Mutating an antibody Fv against a Chitinophagaceae response regulator

The target was a response regulator transcription factor from Chitinophagaceae, possibly a single domain of it.

Target sequence: MKKVMIIEDDEAILDALSIIFTRAGYETSGFINGNFLLEGEFDIPDLFVIDKLLLGVDGLDICKYLKGLPATQHLPIIILSATPYLQEQVKRAGADGYLEKPFSNNNLLQLAEDLLNGTNRPLH

Starting heavy and light chains, each numbered sequentially: VH: EVQLVESGGGLIQPGGSLRLSCAASGLTIKKKALHWVRQAPGKGLEWVSVLMYNGPPEYADSVKGRFTISRNNSKNTLYLQMNSLRAEDTAIYYCARIKNGSFESWGQGTLVTVSS VL: DIQMTQSPSSVSASVGDRVTITCRASQGISSYLAWYQQKPGKAPQLLIYAADKLHSGVPPRFSGSGSGTDFTLTITSLQPEDFASYYCQQFHFPSSVTFGGGTKVEIK

Predicted complex (target, then binder):
């Protein structure tokens, strides 16, 4: 069973994302902010799904941090954003996927499946 | 109940070396980001270093290259190796645990005096 | 690094006074700001985290406010035990931690 970590500061959206992935057969863990990543031990998932705006922490900075760590640098990261036109910023941060809100459940699950199965689609 | 107890401070000449220890109880030091913070006599607080759970250590520019943070998991103890000590390193050194972006737990501090 | 400018550096006050201490960040830090109290010869103690949230056991006469770059600690009715030094501190990923220069609150 693949593990997905979801970082989203809106609790209703976090719950919805958790249900989407759980119904698709994933084990999920959900957090309303990213500070715990820097404060102590966290379980390493197979996939990260990170909102760009997280209570004063830019989700792209978390992406850069994770891509700089030996334990997580090869793990796929999807960035979610309500702000359009972030493709180049997301690519520079090392993210493997990017979705603008709102998005369909199918598009999110397909991107996750593609990234987890090694079928990478370059961000352009 | 978290307790942090610093030790290893003392008087040292400039250019000397000293190793500080911070013994922890009530938390597993391996699983936490732990910090050193210092305070020169009559001065404010200055962040020194962090040992991350899952990342490289970080240092203040004033100590980078001279100080090394480390831990011994079996002793549940954090260390600060201080080399090439200078008069401006004279301070009380605290270890502290960050949680929710803040230092909730502090040790009592250990005094380092760098003087001829 | 994010610089924290804290003012005033000291204040003389009487029991019952309202005391206001400010802290300014050199760039936006959202609400990632903490306040500490330090009594002579003691380690700092957390008062407020996340700009406006009281740490457990902190009396309600302490309050924090602000976001972005400008932050305030207020003591609404100063008590004898409140004569101490106060520090702000930021933690903004991935930057290092920085502290304000401190404010000494002295009895008049």
């Amino acid at each position: 069973m693949k593990k997905v970590m979801i970082i989203e500061d809106d609790e209703a959206i976090l719950d919805a994302l958790s249900i989407i992935f759980t119904r698709a057969g994933y084990e999920t863990s959900g957090f309303i902010n990213g500070n715990f990543l820097l404060e102590g031990e966290f379980d390493i998932p197979d996939l990260f799904v990170i909102d760009k705006l997280l209570l004063g922490v830019d989700g792209l900075d978390i992406c850069k941090y994770l891509k700089g760590l030996p334990a997580t640098q090869h793990l796929p990261i999807i960035i979610l954003s309500a702000t359009p036109y972030l493709q180049e910023q997301v690519k520079r941060a090392g993210a493997d996927g990017y979705l603008e809100k709102p998005f369909s459940n199918n598009n999110l699950l397909q991107l996750a499946e593609d990234l987890l199965n090694g079928t990478n689609r370059p961000l352009h | 109940e978290v307790q942090l107890v610093e030790s290893g401070g003392g008087l040292i000449q400039p250019g000397g070396s000293l190793r500080l220890s911070c013994a922890a109880s009530g938390l597993t030091i391996k699983k936490k980001a732990l910090h050193w913070v210092r305070q020169a006599p009559g001065k404010g607080l200055e962040w020194v270093s962090v040992l991350m759970y899952n990342g490289p250590p970080e240092y203040a520019d004033s100590v980078k290259g001279r100080f090394t943070i480390s831990r011994n998991n079996s002793k549940n103890t954090l260390y600060l190796q201080m080399n090439s000590l200078r008069a401006e390193d004279t301070a009380i050194y605290y270890c502290a645990r960050i949680k929710n972006g803040s230092f909730e737990s502090w040790g009592q501090g250990t005094l380092v005096t760098v003087s001829s | 690094d994010i610089q924290m400018t804290q003012s005033p550096s000291s204040v003389s006050a009487s029991v019952g006074d309202r005391v206001t201490i400010t802290c300014r960040a050199s760039q936006g830090i959202s609400s990632y700001l903490a306040w500490y109290q330090q009594k002579p010869g003691k380690a700092p103690q957390l008062l407020i985290y996340a700009a406006d949230k009281l740490h457990s056991g902190v009396p309600p006469r302490f309050s924090g406010s602000g976001s972005g770059t400008d932050f305030t600690l207020t003591i609404t009715s100063l008590q004898p035990e409140d004569f101490a030094s106060y520090y702000c501190q930021q933690f903004h990923f991935p930057s290092s931690v920085t502290f304000g220069g401190g404010t000494k609150v002295e009895i008049k």

All structures and all effects of mutation were predicted by computation, not measured.

1. Predicted affinity for the heavy Y53N + light Y32L mutant went down. Heavy Tyr53 had lain against target Gly40 and Glu41, hydrogen bonding to the latter, while light Tyr32 had rested on target Asn35. Removing both rings may have cost too much contact surface, but the mutant could not be placed reliably on the target. The starting sequence remained the working design.

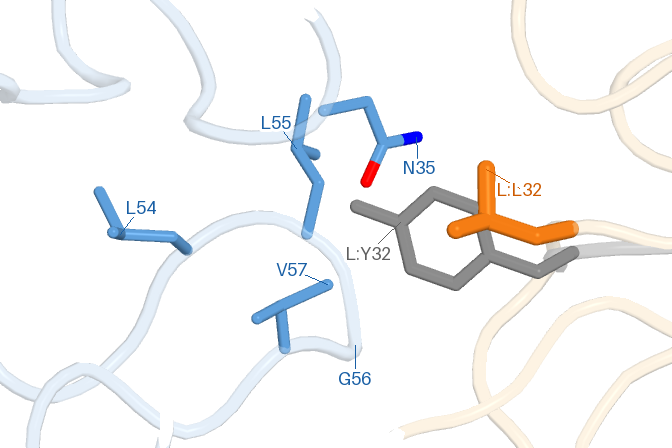
Light Y32L overlaid on the earlier pose near target Asn35 and Leu55, with the old side chain gray, the new one orange and target residues blue. Here and below, any dashes link polar atoms that lie close in one sampled model; the text follows the consensus of the predictions, so the two can differ.

2. With light Y32R + F91N, binding was likely to be poorer. Light Tyr32 had contacted target Asn35, and Phe91, in CDR-L3, had covered target Leu38. A polar asparagine is generally a poor partner for leucine, although no dependable model of the complex emerged to test that explanation.

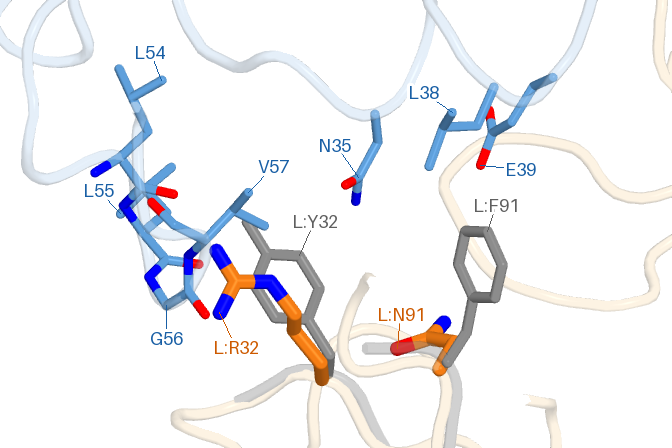
Light Y32R + F91N overlaid on the earlier pose near target Asn35, Leu38 and Glu39.

3. With heavy A33G + Y53K + light F93W in place, the target was predicted to be engaged better, and this mutant became the working design. Light Trp93 kept the phenylalanine's contacts with target Leu38, Val57, Asp61, Ile62 and Tyr65, reached Gly34 and Leu37 as well, and made a backbone hydrogen bond to Asn35. Heavy Lys53 traded the tyrosine's hydrogen bond to target Glu41 for a salt bridge to Asp43 and a backbone bond to Gly40. Heavy Gly33 gave up the alanine's hold on target Glu39, and heavy Lys31 lost its bonds to Glu41. A larger ring on a mostly hydrophobic patch and a positive charge beside an acidic loop could both have helped.

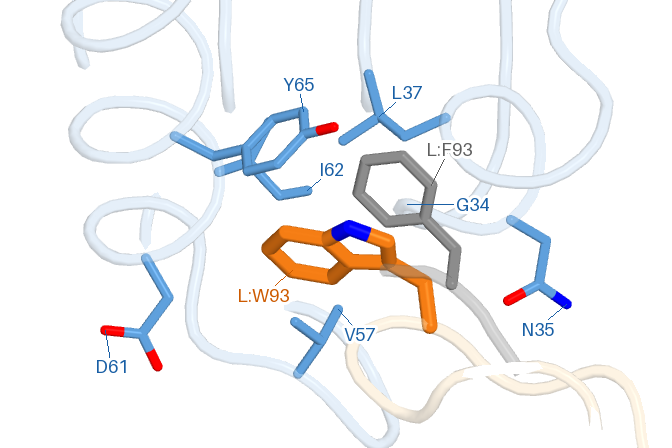
Light F93W, with the old binder overlaid on the new pose, among target Gly34, Leu37, Val57, Ile62 and Tyr65.

4. The next change was heavy G33P + R97L + light F91L, and the computed outcome was a decline in binding. Heavy Pro33 settled against target Gly40 and Glu41, but Leu97, in CDR-H3, lost the salt bridge that arginine had made to Glu41. Light Leu91 kept target Asn35 and Leu38 while losing Glu39. The missing charge pair was one plausible cause.

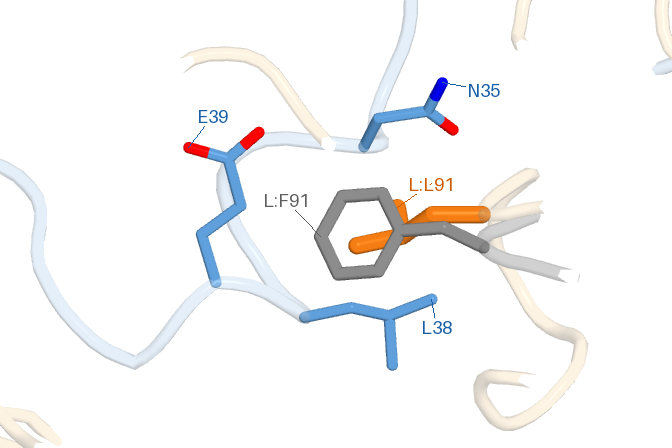
Light F91L beside target Asn35, Leu38 and Glu39.

5. The heavy R97D mutant's predicted affinity was lower than that of the working design. The salt bridge to target Glu41 gave way to two negative charges close together. Heavy Lys32 paired with Glu41 instead, evidently without making up the loss, which suggested that position 97 should stay positive.

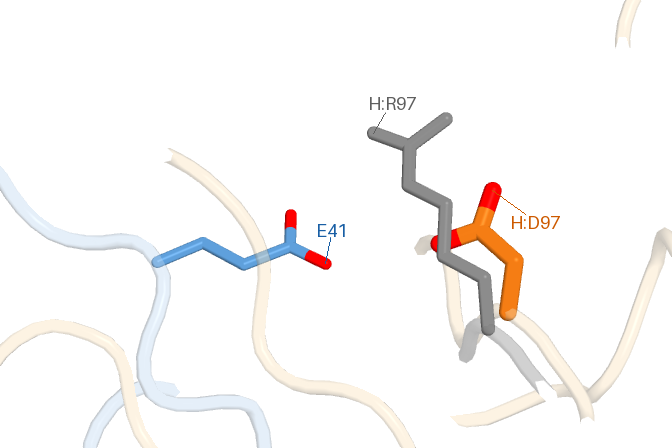
Heavy R97D beside target Glu41.

6. When heavy V50L + G101E was introduced, modelled binding improved, and both mutations were carried forward. Heavy Val50 had made no lasting contact, whereas the longer leucine reached target Leu38. Heavy Glu101 exchanged the glycine's backbone hydrogen bond to target Glu39 for packing and a hydrogen bond at Asn35, and heavy Asn100 also lost its bond to Glu39. The new hydrophobic and polar pairings apparently outweighed those losses.

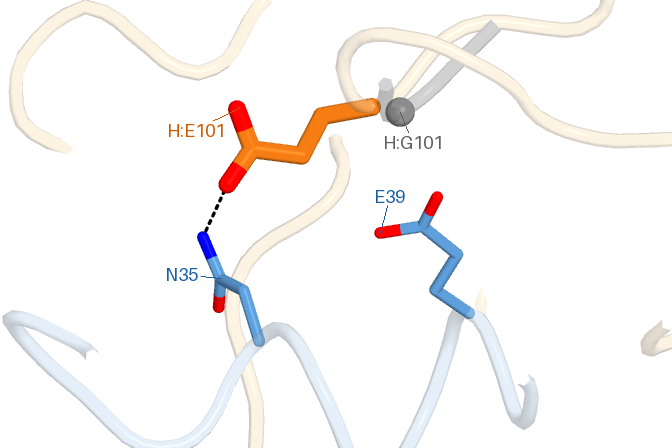
Heavy G101E beside target Asn35 and Glu39.

7. Predicted affinity for the heavy N100R mutant stayed about the same. Neither asparagine nor arginine touched the target consistently, so the added charge seemingly had no partner. The working design kept Asn100.

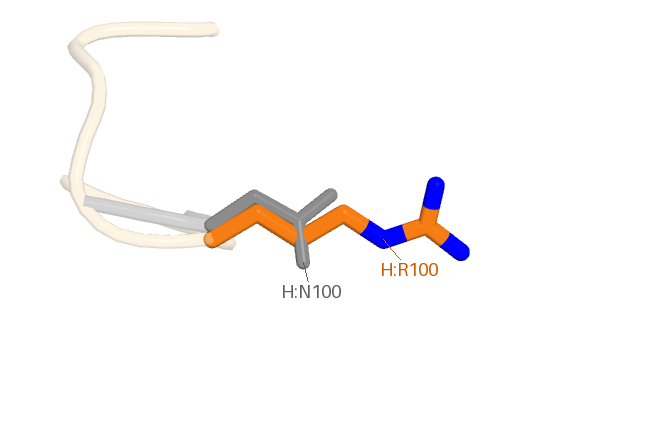
Heavy N100R, with no target residue near enough to be drawn.

8. With heavy N54Q, binding was likely to be better, and the mutation was adopted. In CDR-H2, Asn54 had hydrogen bonded to the backbone of target Phe42 and packed against Ile44. Glutamine, one carbon longer, kept the packing and bonded to the Ile44 backbone instead. Heavy Met52 gained contact with target Phe42, while heavy Pro56 left target Pro70. The extra reach probably suited this target loop.

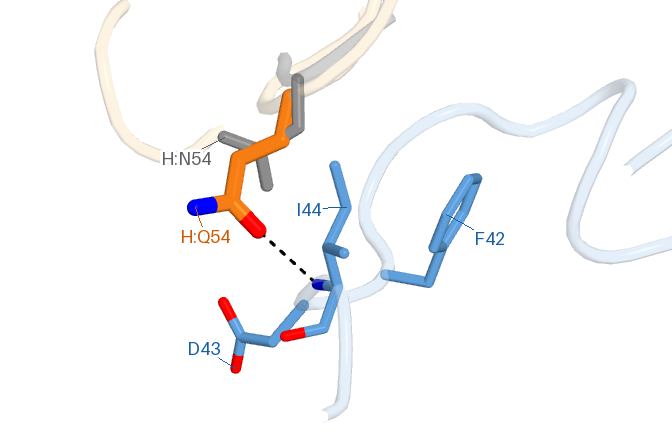
Heavy N54Q beside target Phe42, Asp43 and Ile44.

9. With heavy L50K + G55P + light Y32R in place, the target was predicted to be engaged far worse. Heavy Leu50 had lain against target Leu38 and Gly40, heavy Gly55 had grazed Ala71, and light Tyr32 had hydrogen bonded to Asn33. The mutant had no trustworthy binding geometry. A charge facing target Leu38 or a proline stiffening CDR-H2 might have been responsible, as might light Arg32, which had also appeared in mutant 2.

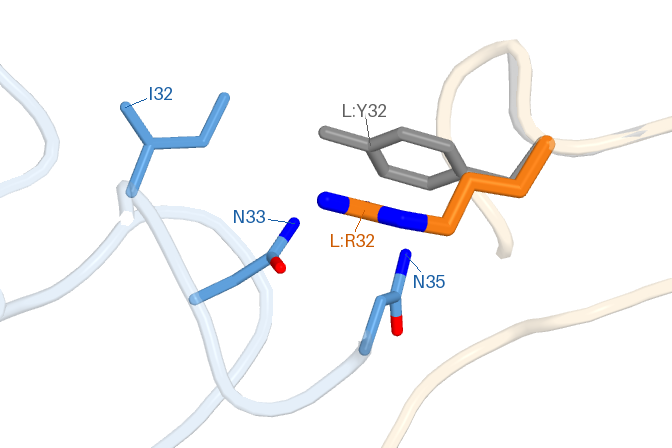
Light Y32R overlaid on the earlier pose near target Ile32, Asn33 and Asn35.

10. For light F91M + S95T, the computed outcome was a decline in binding. Methionine reproduced the phenylalanine's contacts with target Asn35, Leu38 and Glu39, and threonine lost only the serine's faint touch on Leu38. So small a difference in contacts did not explain the result.

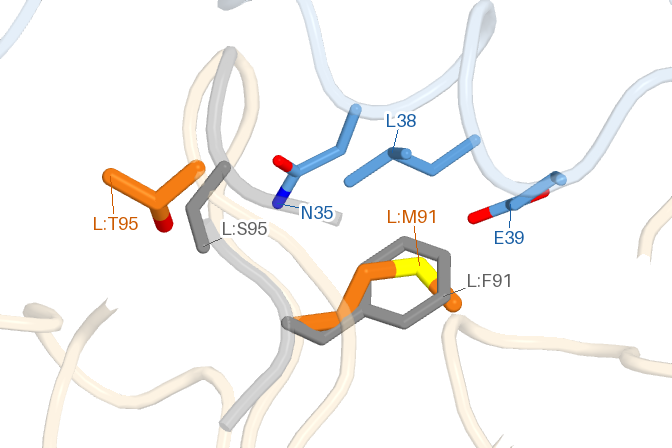
Light F91M + S95T beside target Asn35, Leu38 and Glu39.

11. The heavy K31P + I98L mutant's predicted affinity was far lower. Heavy Pro31 brushed target Glu41 as lysine had, and Leu98 still lay against Glu39. The differences appeared nearby: heavy Gly33 lost a backbone hydrogen bond to target Glu41, heavy Met52 left Phe42, and heavy Lys53 switched its salt bridge from Asp43 to Glu41. Heavy Gln54 gained contacts with target Glu41 and Phe42. Altered loop shapes may therefore have mattered more than the two side chains' own contacts.

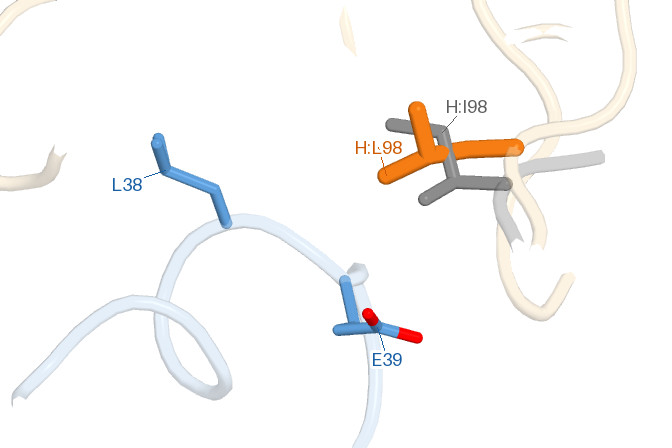
Heavy I98L beside target Leu38 and Glu39.

12. When heavy K31R + light F91L + S95T was introduced, modelled binding weakened. Heavy Arg31 and light Thr95 stayed as peripheral as the residues they replaced. Light Leu91 lost target Glu39, as in mutant 4. Heavy Glu101 gained a backbone hydrogen bond to that glutamate but brought its own negative charge close to it. Lost packing and repulsion may both have contributed.

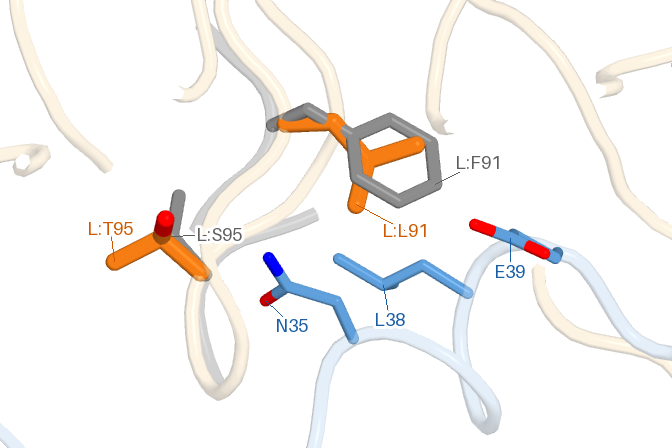
Light F91L + S95T beside target Asn35, Leu38 and Glu39.

13. Predicted affinity for the heavy G55L + light Y32F + F91M + H92V mutant went up, and it became the working design. Where glycine had hardly met the target, heavy Leu55 nestled against target Phe42, Ile44 and Leu69, although heavy Leu50, Met52 and Pro56 each shed a contact. Light Phe32 exchanged a hydrogen bond to target Asn33 for packing on Ile32. Light Met91 preserved the phenylalanine's contacts, and Val92 left target Gly56 to skim Asn35 and Leu38. The added hydrophobic packing was a likely source of the gain, but no single mutation could be credited.

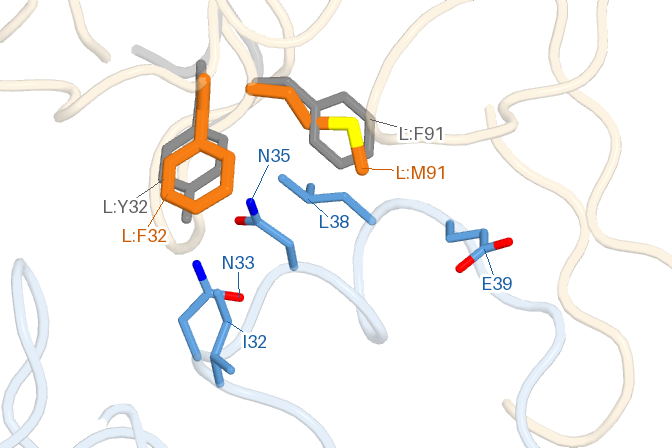
Light F91M + Y32F beside target Ile32, Asn33, Asn35, Leu38 and Glu39.

14. With heavy L55A + E58R + light W93Y + S95A, binding was likely to be far poorer. The mutations shrank heavy Leu55 and light Trp93, each seated on a hydrophobic patch, and reversed the charge of heavy Glu58, which had hydrogen bonded to target Tyr65. Light Ser95 had been marginal. The position of the bound mutant was uncertain, so any of these changes could have contributed.

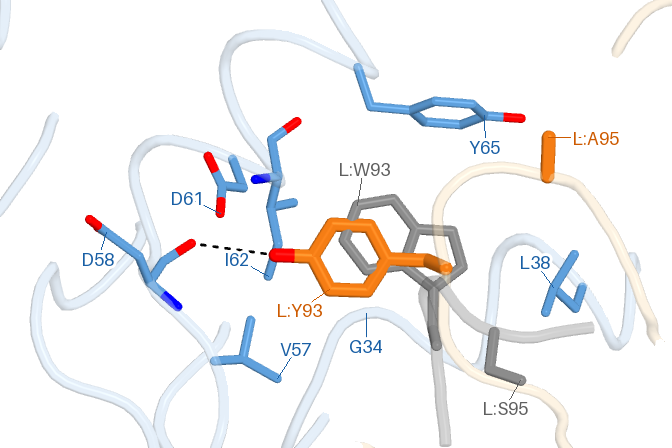
Light W93Y + S95A near target Leu38, Val57, Ile62 and Tyr65.

15. With light S95D in place, the target was predicted to be engaged worse than by the working design. Aspartate, like serine, only grazed target Leu38, so the contacts offered no explanation. Negative charge may have been unwelcome near this acidic target, or serine may have supported the shape of CDR-L3, since mutants carrying threonine or alanine here had also fared worse.

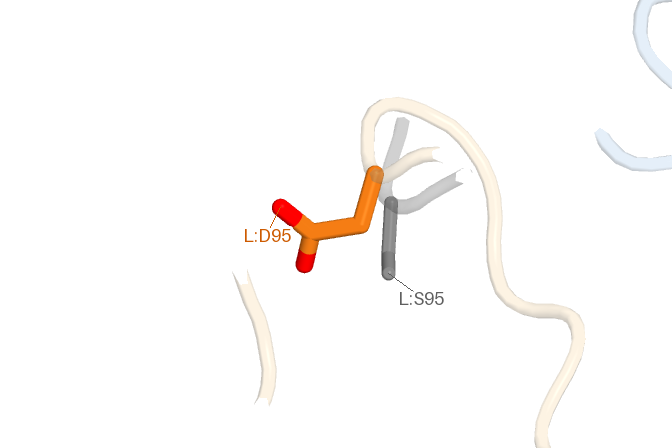
Light S95D, with no target residue near enough to be drawn.

The best design was mutant 13, predicted to bind far better than the starting Fv and modelled with a confident interface. It carried heavy A33G + V50L + Y53K + N54Q + G55L + G101E and light Y32F + F91M + H92V + F93W.

Final sequences: VH: EVQLVESGGGLIQPGGSLRLSCAASGLTIKKKGLHWVRQAPGKGLEWVSLLMKQLPPEYADSVKGRFTISRNNSKNTLYLQMNSLRAEDTAIYYCARIKNESFESWGQGTLVTVSS VL: DIQMTQSPSSVSASVGDRVTITCRASQGISSFLAWYQQKPGKAPQLLIYAADKLHSGVPPRFSGSGSGTDFTLTITSLQPEDFASYYCQQMVWPSSVTFGGGTKVEIK

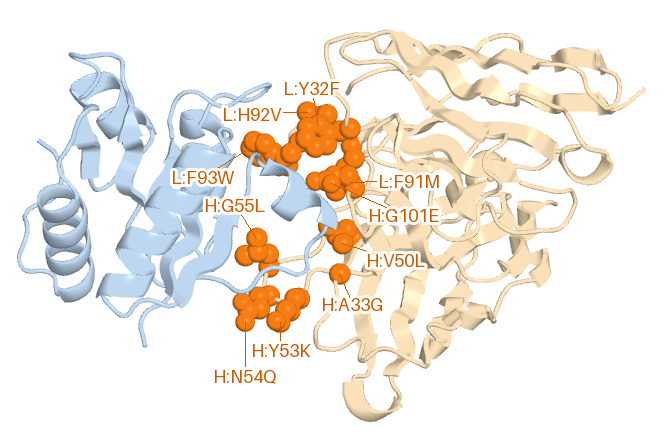
The final complex, with the target pale blue, the binder pale orange and side chains that differ from the start as orange spheres.

Overall, the predictions favored hydrophobic packing on either side of the target's acidic Glu39 to Asp43 stretch, with positive charges facing it. On one side, they favored a large aromatic at light 93 against target Leu37, Leu38, Val57, Ile62 and Tyr65, supported by leucine at heavy 50, methionine or phenylalanine at light 91 and an aromatic at light 32. On the other, they favored leucine at heavy 55 against target Phe42, Ile44 and Leu69, with glutamine at heavy 54 reaching the Ile44 backbone. Between these patches, heavy Arg97 paired with target Glu41 and heavy Lys53 with Asp43.

The predictions argued most directly against aspartate at heavy 97 or light 95. On weaker evidence from combined mutations, they also disfavored prolines at heavy 31, 33 and 55, arginine at light 32, leucine at light 91, and smaller or charged replacements for the side chains covering the two hydrophobic patches.